Mutating a helical minibinder against a bacterial N-acetyltransferase

The binder covered a mostly helical patch on a bacterial N-acetyltransferase, where acidic and basic side chains lay among uncharged ones, with loops at the margins. All structures and outcomes here were computed, so statements about binding describe the quality of a predicted interface and were never tested by experiment.

Target sequence: MEKNIEVTHTSPEPEEYLALRAAAGLSPRDLEGARIALRNSIFTVVLRDSDKRLIGMGRIIGDGGCFYQIVDIAVSPDHQGKGYSKIIMSEIMNYLDEHAPKNSYASLIADVPADRIYRKYGFDYTAPQSVGMYKNY

Starting binder, 64 residues: SRLGKAKKIIEDALKEAQKEGLTKEEIADRLYDINLYLKDNGLIDKEDARELRKFIFKLVKKVN

In silico complex, binder last:
């Protein structure tokens, strides 16, 4: 039942993590890369349904002191539009608000139009002084 | 204090939202919008806004 969504902080298994990314339309990741990535999260939030299926997640990576990046914010298509990404974000922001040292930097790449959600938590655009840049390997 | 006044504003807004029958998600959305408004209009500073987000998180967690 939707009211019984479980919020936990234990990393998902690599296979279900990759399946959630694919279902949510995110780019693929190598299985071994996923294993490494999930072992190196600073913080993980996971939403599970009553059958313990992974339906949403978010992660923080970084050095734990100066630079953090929020990655892997994903909600299963069947559960979108129900406020779950806001639950994920509130968990992530509380972790950062409790633990991030003064003057540390947290960033993310926002898919449009989800950028409006992140504004509520104090994120700003880097433009026009800077832009995000990427390279696929 | 500015933070103390801001917490009172948040608490009053929570009570109003519950009287309106808003869902937990709608309540959270409204309370974080108030925090952003207070910060953007200079009514609280960055450090107060950080403390207020922690306060909001705890309050929303208690909503049934």
């Amino acid at each position: 039942m939707e009211k019984n969504i479980e919020v936990t902080h234990t990393s998902p298994e690599p296979e279900e993590y990759l399946a959630l990314r694919a279902a949510a339309g995110l780019s693929p990741r190598d299985l071994e890369g996923a294993r490494i990535a999930l072992r190196n999260s600073i913080f993980t939030v996971v939403l599970r349904d009553s059958d313990k299926r992974l339906i949403g997640m978010g992660r923080i990576i970084g050095d734990g002191g100066c630079f953090y990046q929020i990655v892997d914010i994903a909600v299963s298509p069947d559960h979108q539009g129900k406020g779950y990404s806001k639950i994920i974000m509130s968990e992530i922001m509380n972790y950062l608000d409790e633990h991030a040292p003064k003057n540390s930097y947290a960033s993310l790449i926002a898919d449009v139009p989800a950028d409006r959600i992140y504004r509520k938590y104090g994120f700003d655009y880097t433009a026009p002084q800077s832009v995000g840049m990427y390279k696929n390997y | 204090s500015r933070l103390g006044k801001a917490k009172k504003i948040i608490e009053d807004a929570l009570k109003e939202a519950q009287k309106e029958g808003l869902t937990k998600e709608e309540i959270a959305d409204r309370l974080y919008d108030i925090n952003l408004y207070l910060k953007d209009n200079g009514l609280i500073d960055k450090e107060d806004a950080r403390e207020l987000r922690k306060f909001i998180f705890k309050l929303v967690k208690k909503v049934n």

The starting binder met the target with two helices. On helix 2, D29 formed salt bridges with target K86 and K120, D33 also paired with target K120, and Y32 rested against target S90 and Y121. On helix 3, R50, R53 and K54 gathered around target D97, while F57 lay across target S90, E91 and N94. Each mutant was made from the working design, meaning the best binder up to that point, and compared with it. All mutations were in the binder.

1. K54R, F57E and K61H together gave a far poorer predicted binder. On helix 3, K54 had lain against target D97 and E98, F57 had covered target S90, E91 and N94, and K61 had only grazed target E91. The mutant could not be placed reliably on the target. Replacing an aromatic ring with a carboxylate beside target E91 plausibly traded packing for repulsion, although the effects of the three mutations could not be separated.

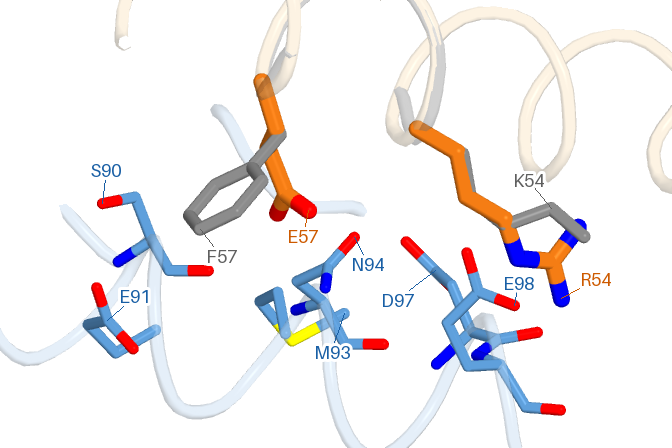
F57E and K54R overlaid on the earlier pose near target E91, N94, D97 and E98, with old side chains gray, new ones orange and target residues blue. In every panel, a dashed line is a polar contact in that particular model; the description keeps to bonds found in a majority of the models.

2. R53S, made alone, was expected to reduce affinity sharply. The helix 3 arginine had packed against target D97 and formed a salt bridge with it, and without it no dependable binding mode emerged. Serine is short and uncharged, so it probably supplied neither the reach nor the attraction needed to engage that aspartate.

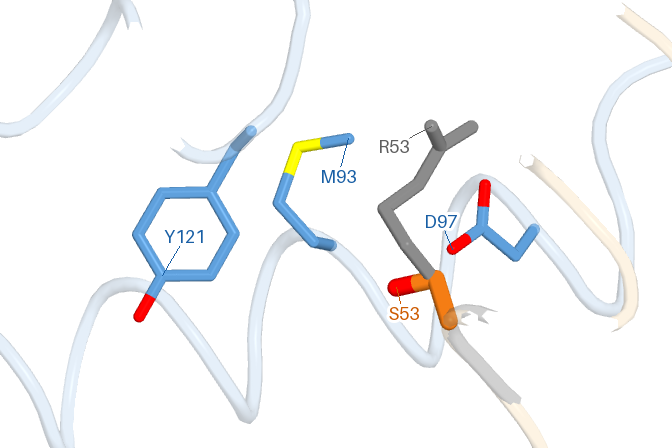
R53S overlaid on the earlier pose, with target M93, D97 and Y121.

3. With D29Y, Y32R and K54T, the modelled interface deteriorated severely. The original residues had provided salt bridges to target K86 and K120, packing against target S90 and Y121, and contact with target D97 and E98, respectively. The mutant's position was too uncertain to assign new contacts. Removing an acid and adding a base on helix 2 may have made it a poor match for the target's lysines.

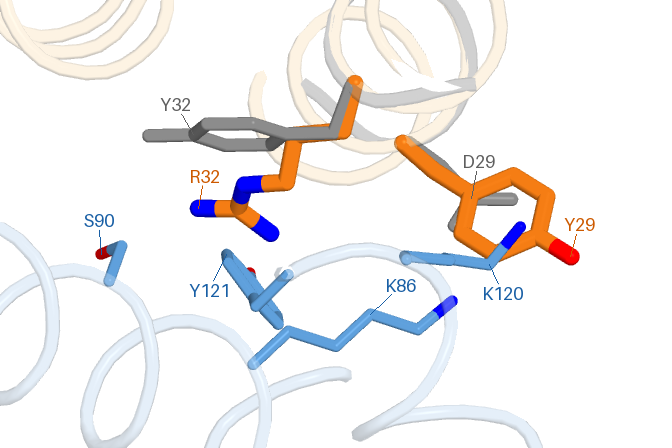
Y32R and D29Y overlaid on the earlier pose, with target K86, S90, K120 and Y121.

4. The pair L36F and F57Y was predicted to be beneficial. On helix 2, L36 had scarcely reached target R119 and K120, whereas phenylalanine packed against both, perhaps using the nonpolar stems of these long side chains. On helix 3, tyrosine preserved the ring's contacts with target S90, E91 and N94 and added a hydrogen bond to E91. Either mutation or both could have produced the gain, and both entered the working design.

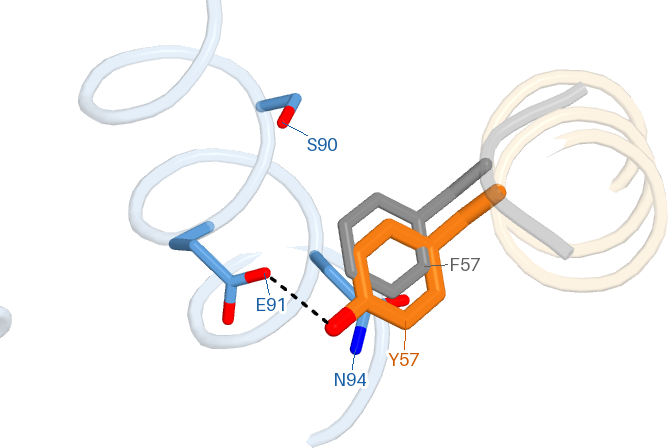
F57Y beside target S90, E91 and N94.

5. Combining E47Y, R50A and K54R on helix 3 was expected to hurt badly. E47 had merely brushed target K102, but R50 had packed against target D97 and hydrogen-bonded to the backbone of target L96, D97 and A100. No convincing complex was obtained. An alanine side chain cannot make those bonds, which made R50A a likely contributor, though K54R may also have disturbed the fit at target D97 and E98.

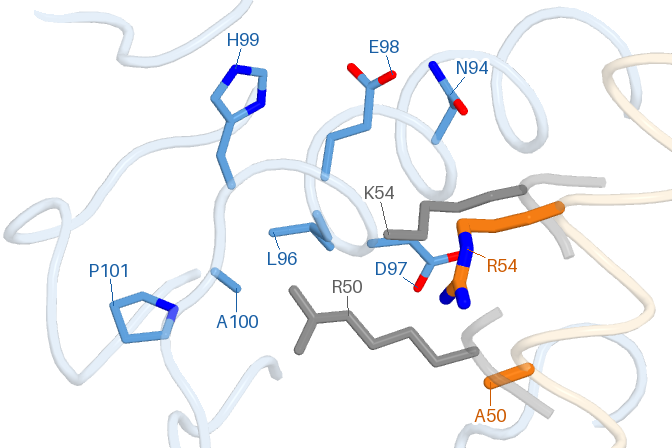
R50A and K54R with target L96, D97, E98 and A100.

6. The single mutation E25I was expected to enhance affinity greatly. The helix 2 glutamate had made only glancing contact with target M1, K82, G83 and K86, while isoleucine settled against target G83 and I87. Glycine leaves the backbone accessible and a nearby isoleucine offers a nonpolar partner, so this spot probably suited a branched hydrocarbon better than a charge that prefers water. E25I was carried forward.

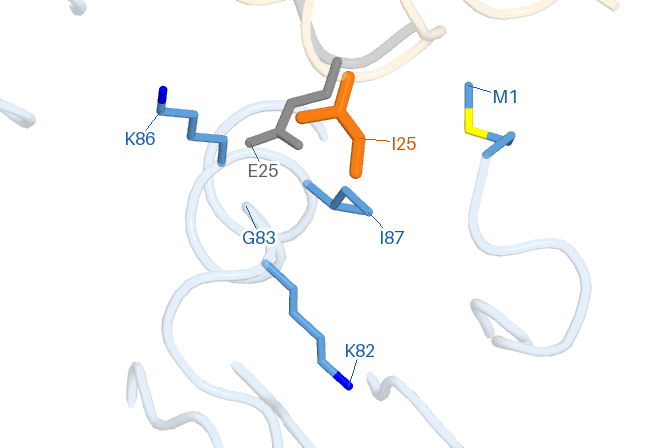
E25I with target M1, K82, G83, K86 and I87.

7. D29G with K61H was predicted to be strongly deleterious. D29 had leaned on target K86 and formed a salt bridge with it, whereas K61 had hardly met target E91. The mutant had no well-defined placement. Glycine removed the charge and also tends to destabilize helices, so D29G seemed the likelier cause, although it was not tried alone.

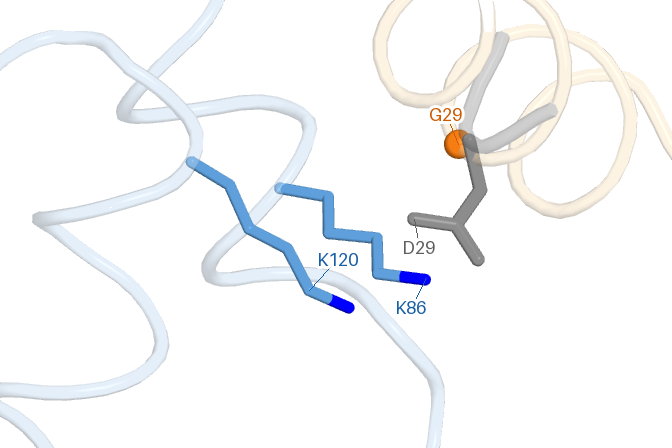
D29G with target K86 and K120.

8. The mutant carrying D29E, R53K and Y57K was a much poorer predicted binder. In the working design, D29 paired with target K86, R53 engaged target M93 and D97, and Y57 covered target S90, E91 and N94. No replacement contacts could be trusted. D29E and R53K preserved charge but altered reach, and Y57K removed a ring, suggesting that complementary charges were not enough without suitable shapes.

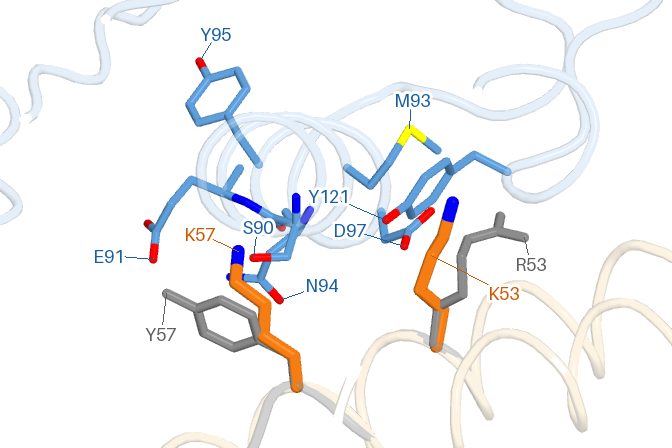
R53K and Y57K overlaid on the earlier pose, with target S90, E91, M93, N94 and D97.

9. After K24R, Y32K and F36L on helix 2, the modelled interface deteriorated greatly. R24 gained contact with target M1, where K24 had lacked a steady partner. However, K32 kept only target Y121 and lost S90, while L36 just skimmed target K120 and no longer packed against R119. Binder Y57 also lost its hold on target S90. The two aromatic rings had probably supplied broad packing that the new contact could not replace.

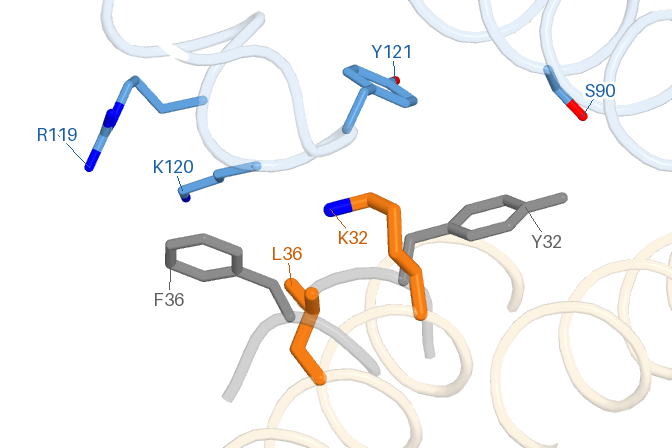
Y32K and F36L with target S90, R119, K120 and Y121.

10. I25F, F36W and R50L were together expected to reduce affinity substantially. I25 had fitted against target G83 and I87, F36 against target R119 and K120, and R50 had bonded to the target backbone. The prediction did not settle on a bound arrangement. The larger rings may have crowded their sites, but the loss of arginine could equally have explained the result.

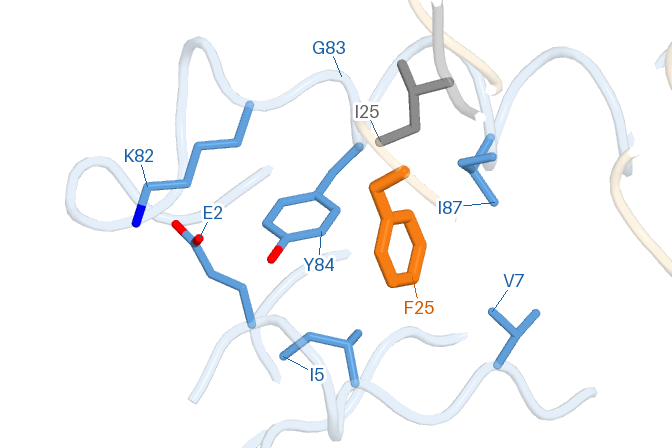
I25F with target E2, G83, Y84 and I87.

11. Pairing K24H with R50L was predicted to be highly deleterious. Leucine lost the arginine's backbone hydrogen bonds and only grazed target D97, and the binder shifted. H24, at a previously unengaged position, hydrogen-bonded to the backbone of target I5. Binder T23 met target K3, and binder I25 met target I5. Meanwhile, binder D33 switched its salt bridge from target K120 to K86, and binder F36 and R53 lost their packing against target R119 and D97, respectively. R50 may have held the original alignment, though H24 could also have encouraged the move.

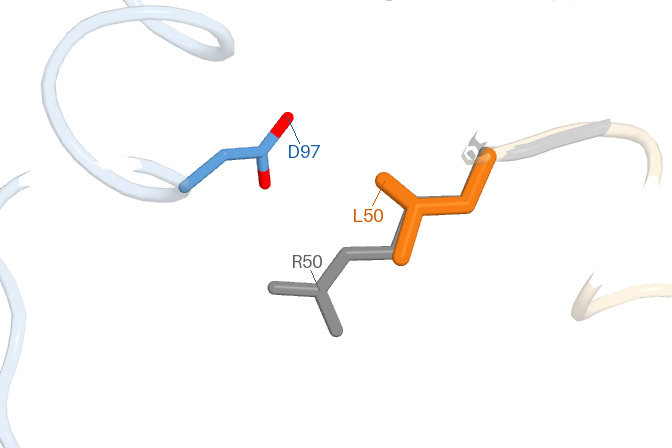
R50L beside target D97, with the old binder overlaid on the new pose.

12. A far poorer predicted binder resulted from F36K, R50A and R53E. These mutations removed the ring against target R119 and K120 and both arginines around target D97, leaving no credible docking geometry. Repulsion was a reasonable explanation alongside the lost contacts, since K36 would have faced basic residues and E53 an acidic one.

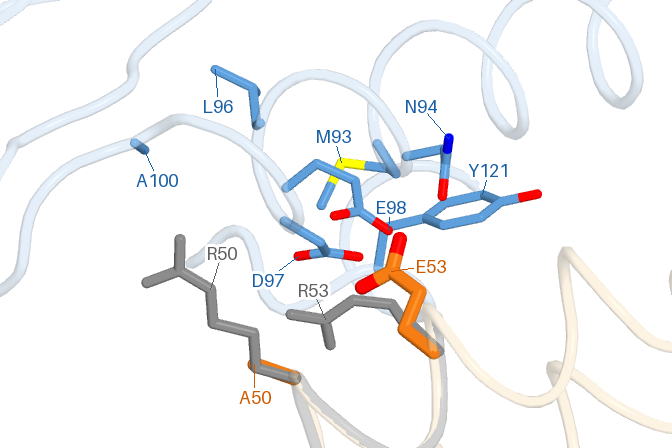
R50A and R53E overlaid on the earlier pose, with target M93, L96, D97 and A100.

13. D29N, D33L and Y57T were expected to hurt considerably. The helix 2 aspartates had paired with target K86 and K120, and the tyrosine had combined packing with a hydrogen bond to target E91. Where the mutant would sit was unclear. Neutral side chains cannot form those salt bridges, and threonine was probably too short to stand in for the ring.

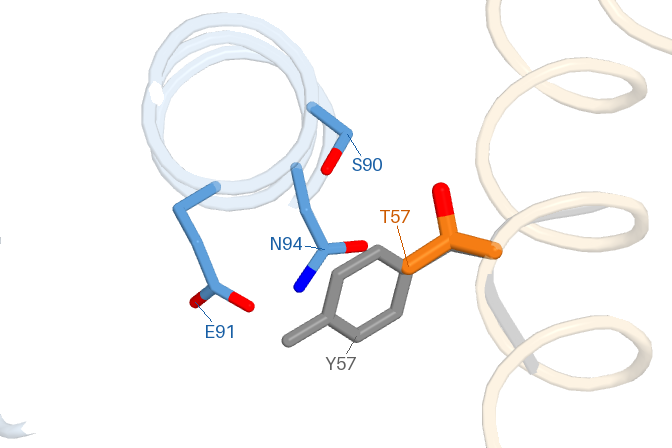
Y57T overlaid on the earlier pose, with target S90, E91 and N94.

14. On its own, K54D was predicted to be severely deleterious. Lysine had rested against target D97 and E98, and with aspartate there was no reliable bound model. Although K54 had made no salt bridge, its long, positive side chain presumably suited this acidic surface, where a short, negative one would lose packing and be repelled.

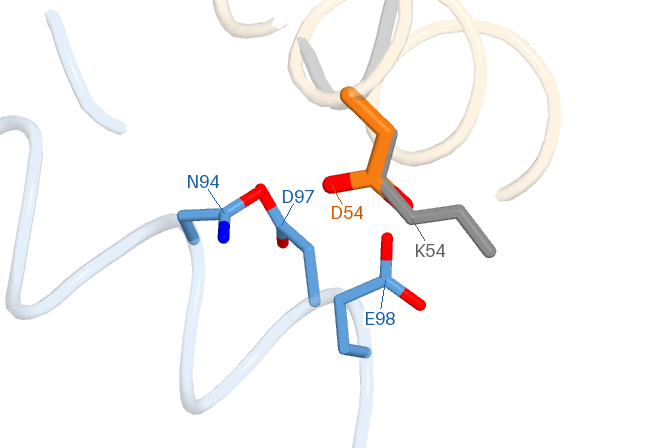
K54D overlaid on the earlier pose, with target N94, D97 and E98.

15. F36Q, R50E and Y57A made the modelled interface deteriorate drastically. The rings that had covered target R119 and K120 and target S90, E91 and N94 were gone, and the binder's location became uncertain. Glutamate at position 50 probably compounded the damage, because a carboxylate cannot donate hydrogen bonds to backbone carbonyls and would repel target D97.

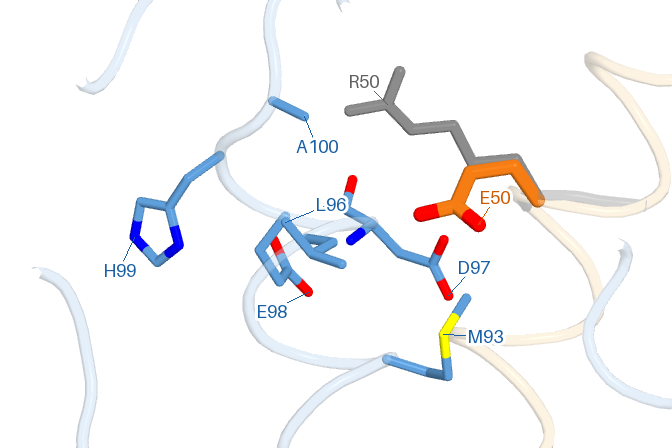
R50E overlaid on the earlier pose, with target L96, D97, E98 and A100.

16. With L14A, T23S and D40E, the modelled interface improved. On helix 2, D40 had lacked a steady partner, whereas glutamate, longer by one methylene group, formed a salt bridge with target R119. Position 14 on helix 1 had no lasting target contact before or after, and T23S in the loop gave up a faint touch on target M1. The salt bridge was the most evident explanation, but D40E was not isolated, and the contacts did not explain any contribution from the other two. All three joined the working design.

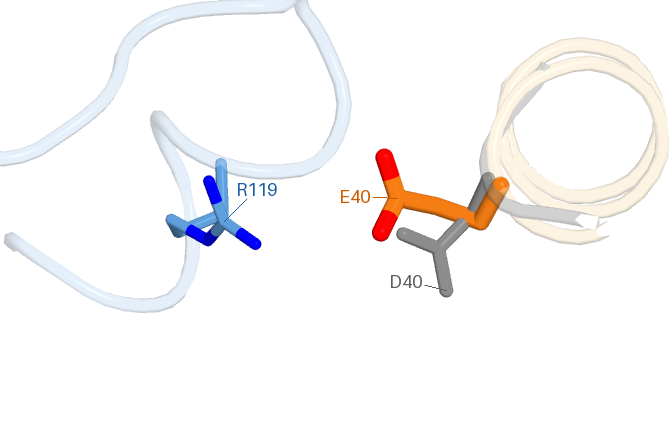
D40E beside target R119.

17. K24L, D33K and R53F were expected to reduce affinity steeply. K24 had only brushed target E2, but D33 had formed a salt bridge with target K120, and R53 had paired with target D97 while lying against target M93. The mutant yielded no trustworthy complex. K33 probably repelled the target lysine, and phenylalanine could not have replaced the charge pairing even if it packed nearby.

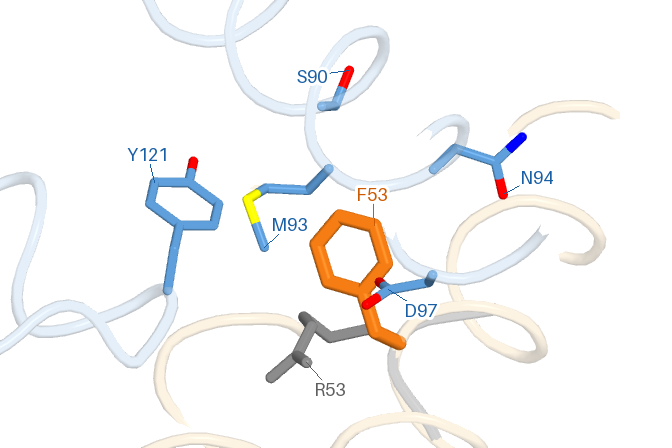
R53F overlaid on the earlier pose, with target M93, N94, D97 and Y121.

The best design overall was mutant 16, a far better predicted binder than the start, with a confidently modelled interface. It carried L14A, T23S, E25I, L36F, D40E and F57Y.

Final binder: SRLGKAKKIIEDAAKEAQKEGLSKIEIADRLYDINFYLKENGLIDKEDARELRKFIYKLVKKVN

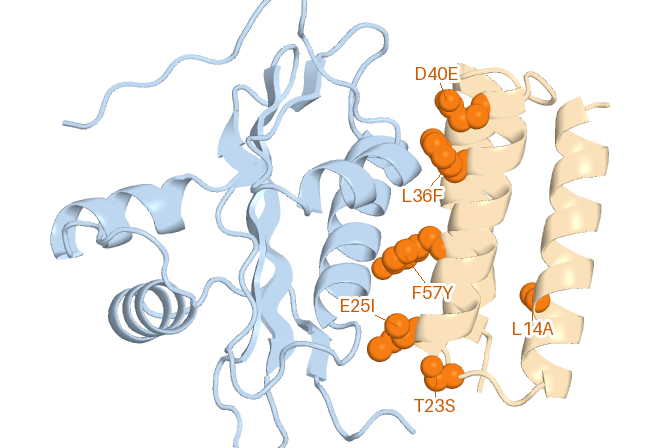
The whole final complex, with the target pale blue, the binder pale orange and side chains that differ from the start as orange spheres.

On binder helix 2, the predictions favored acids interspersed with packing residues. Isoleucine at position 25, the only gain traced to a single mutation, finally lay against target E2, G83, Y84 and I87. Binder D29, D33 and E40 complemented the basic patch of target K86, K120 and R119. Between them, aromatic Y32 covered target S90 and Y121, and F36 covered target R119 and K120. Support for these acids and rings came from contacts and combined mutations, so their individual importance was less certain.

On helix 3, the predictions favored long, basic side chains around target D97: arginine at 50 to bond to the target backbone, arginine at 53 for the salt bridge, and lysine at 54 against target D97 and E98. Tyrosine at 57 offered both packing and a hydrogen bond to target E91, which also paired with binder K61 in the final model. The predictions argued most directly against shortening position 53 to serine or placing an acid at 54. More broadly, they disfavored mutants that gave up R50, stripped away the aromatic rings, neutralized the helix 2 acids or set like charges face to face.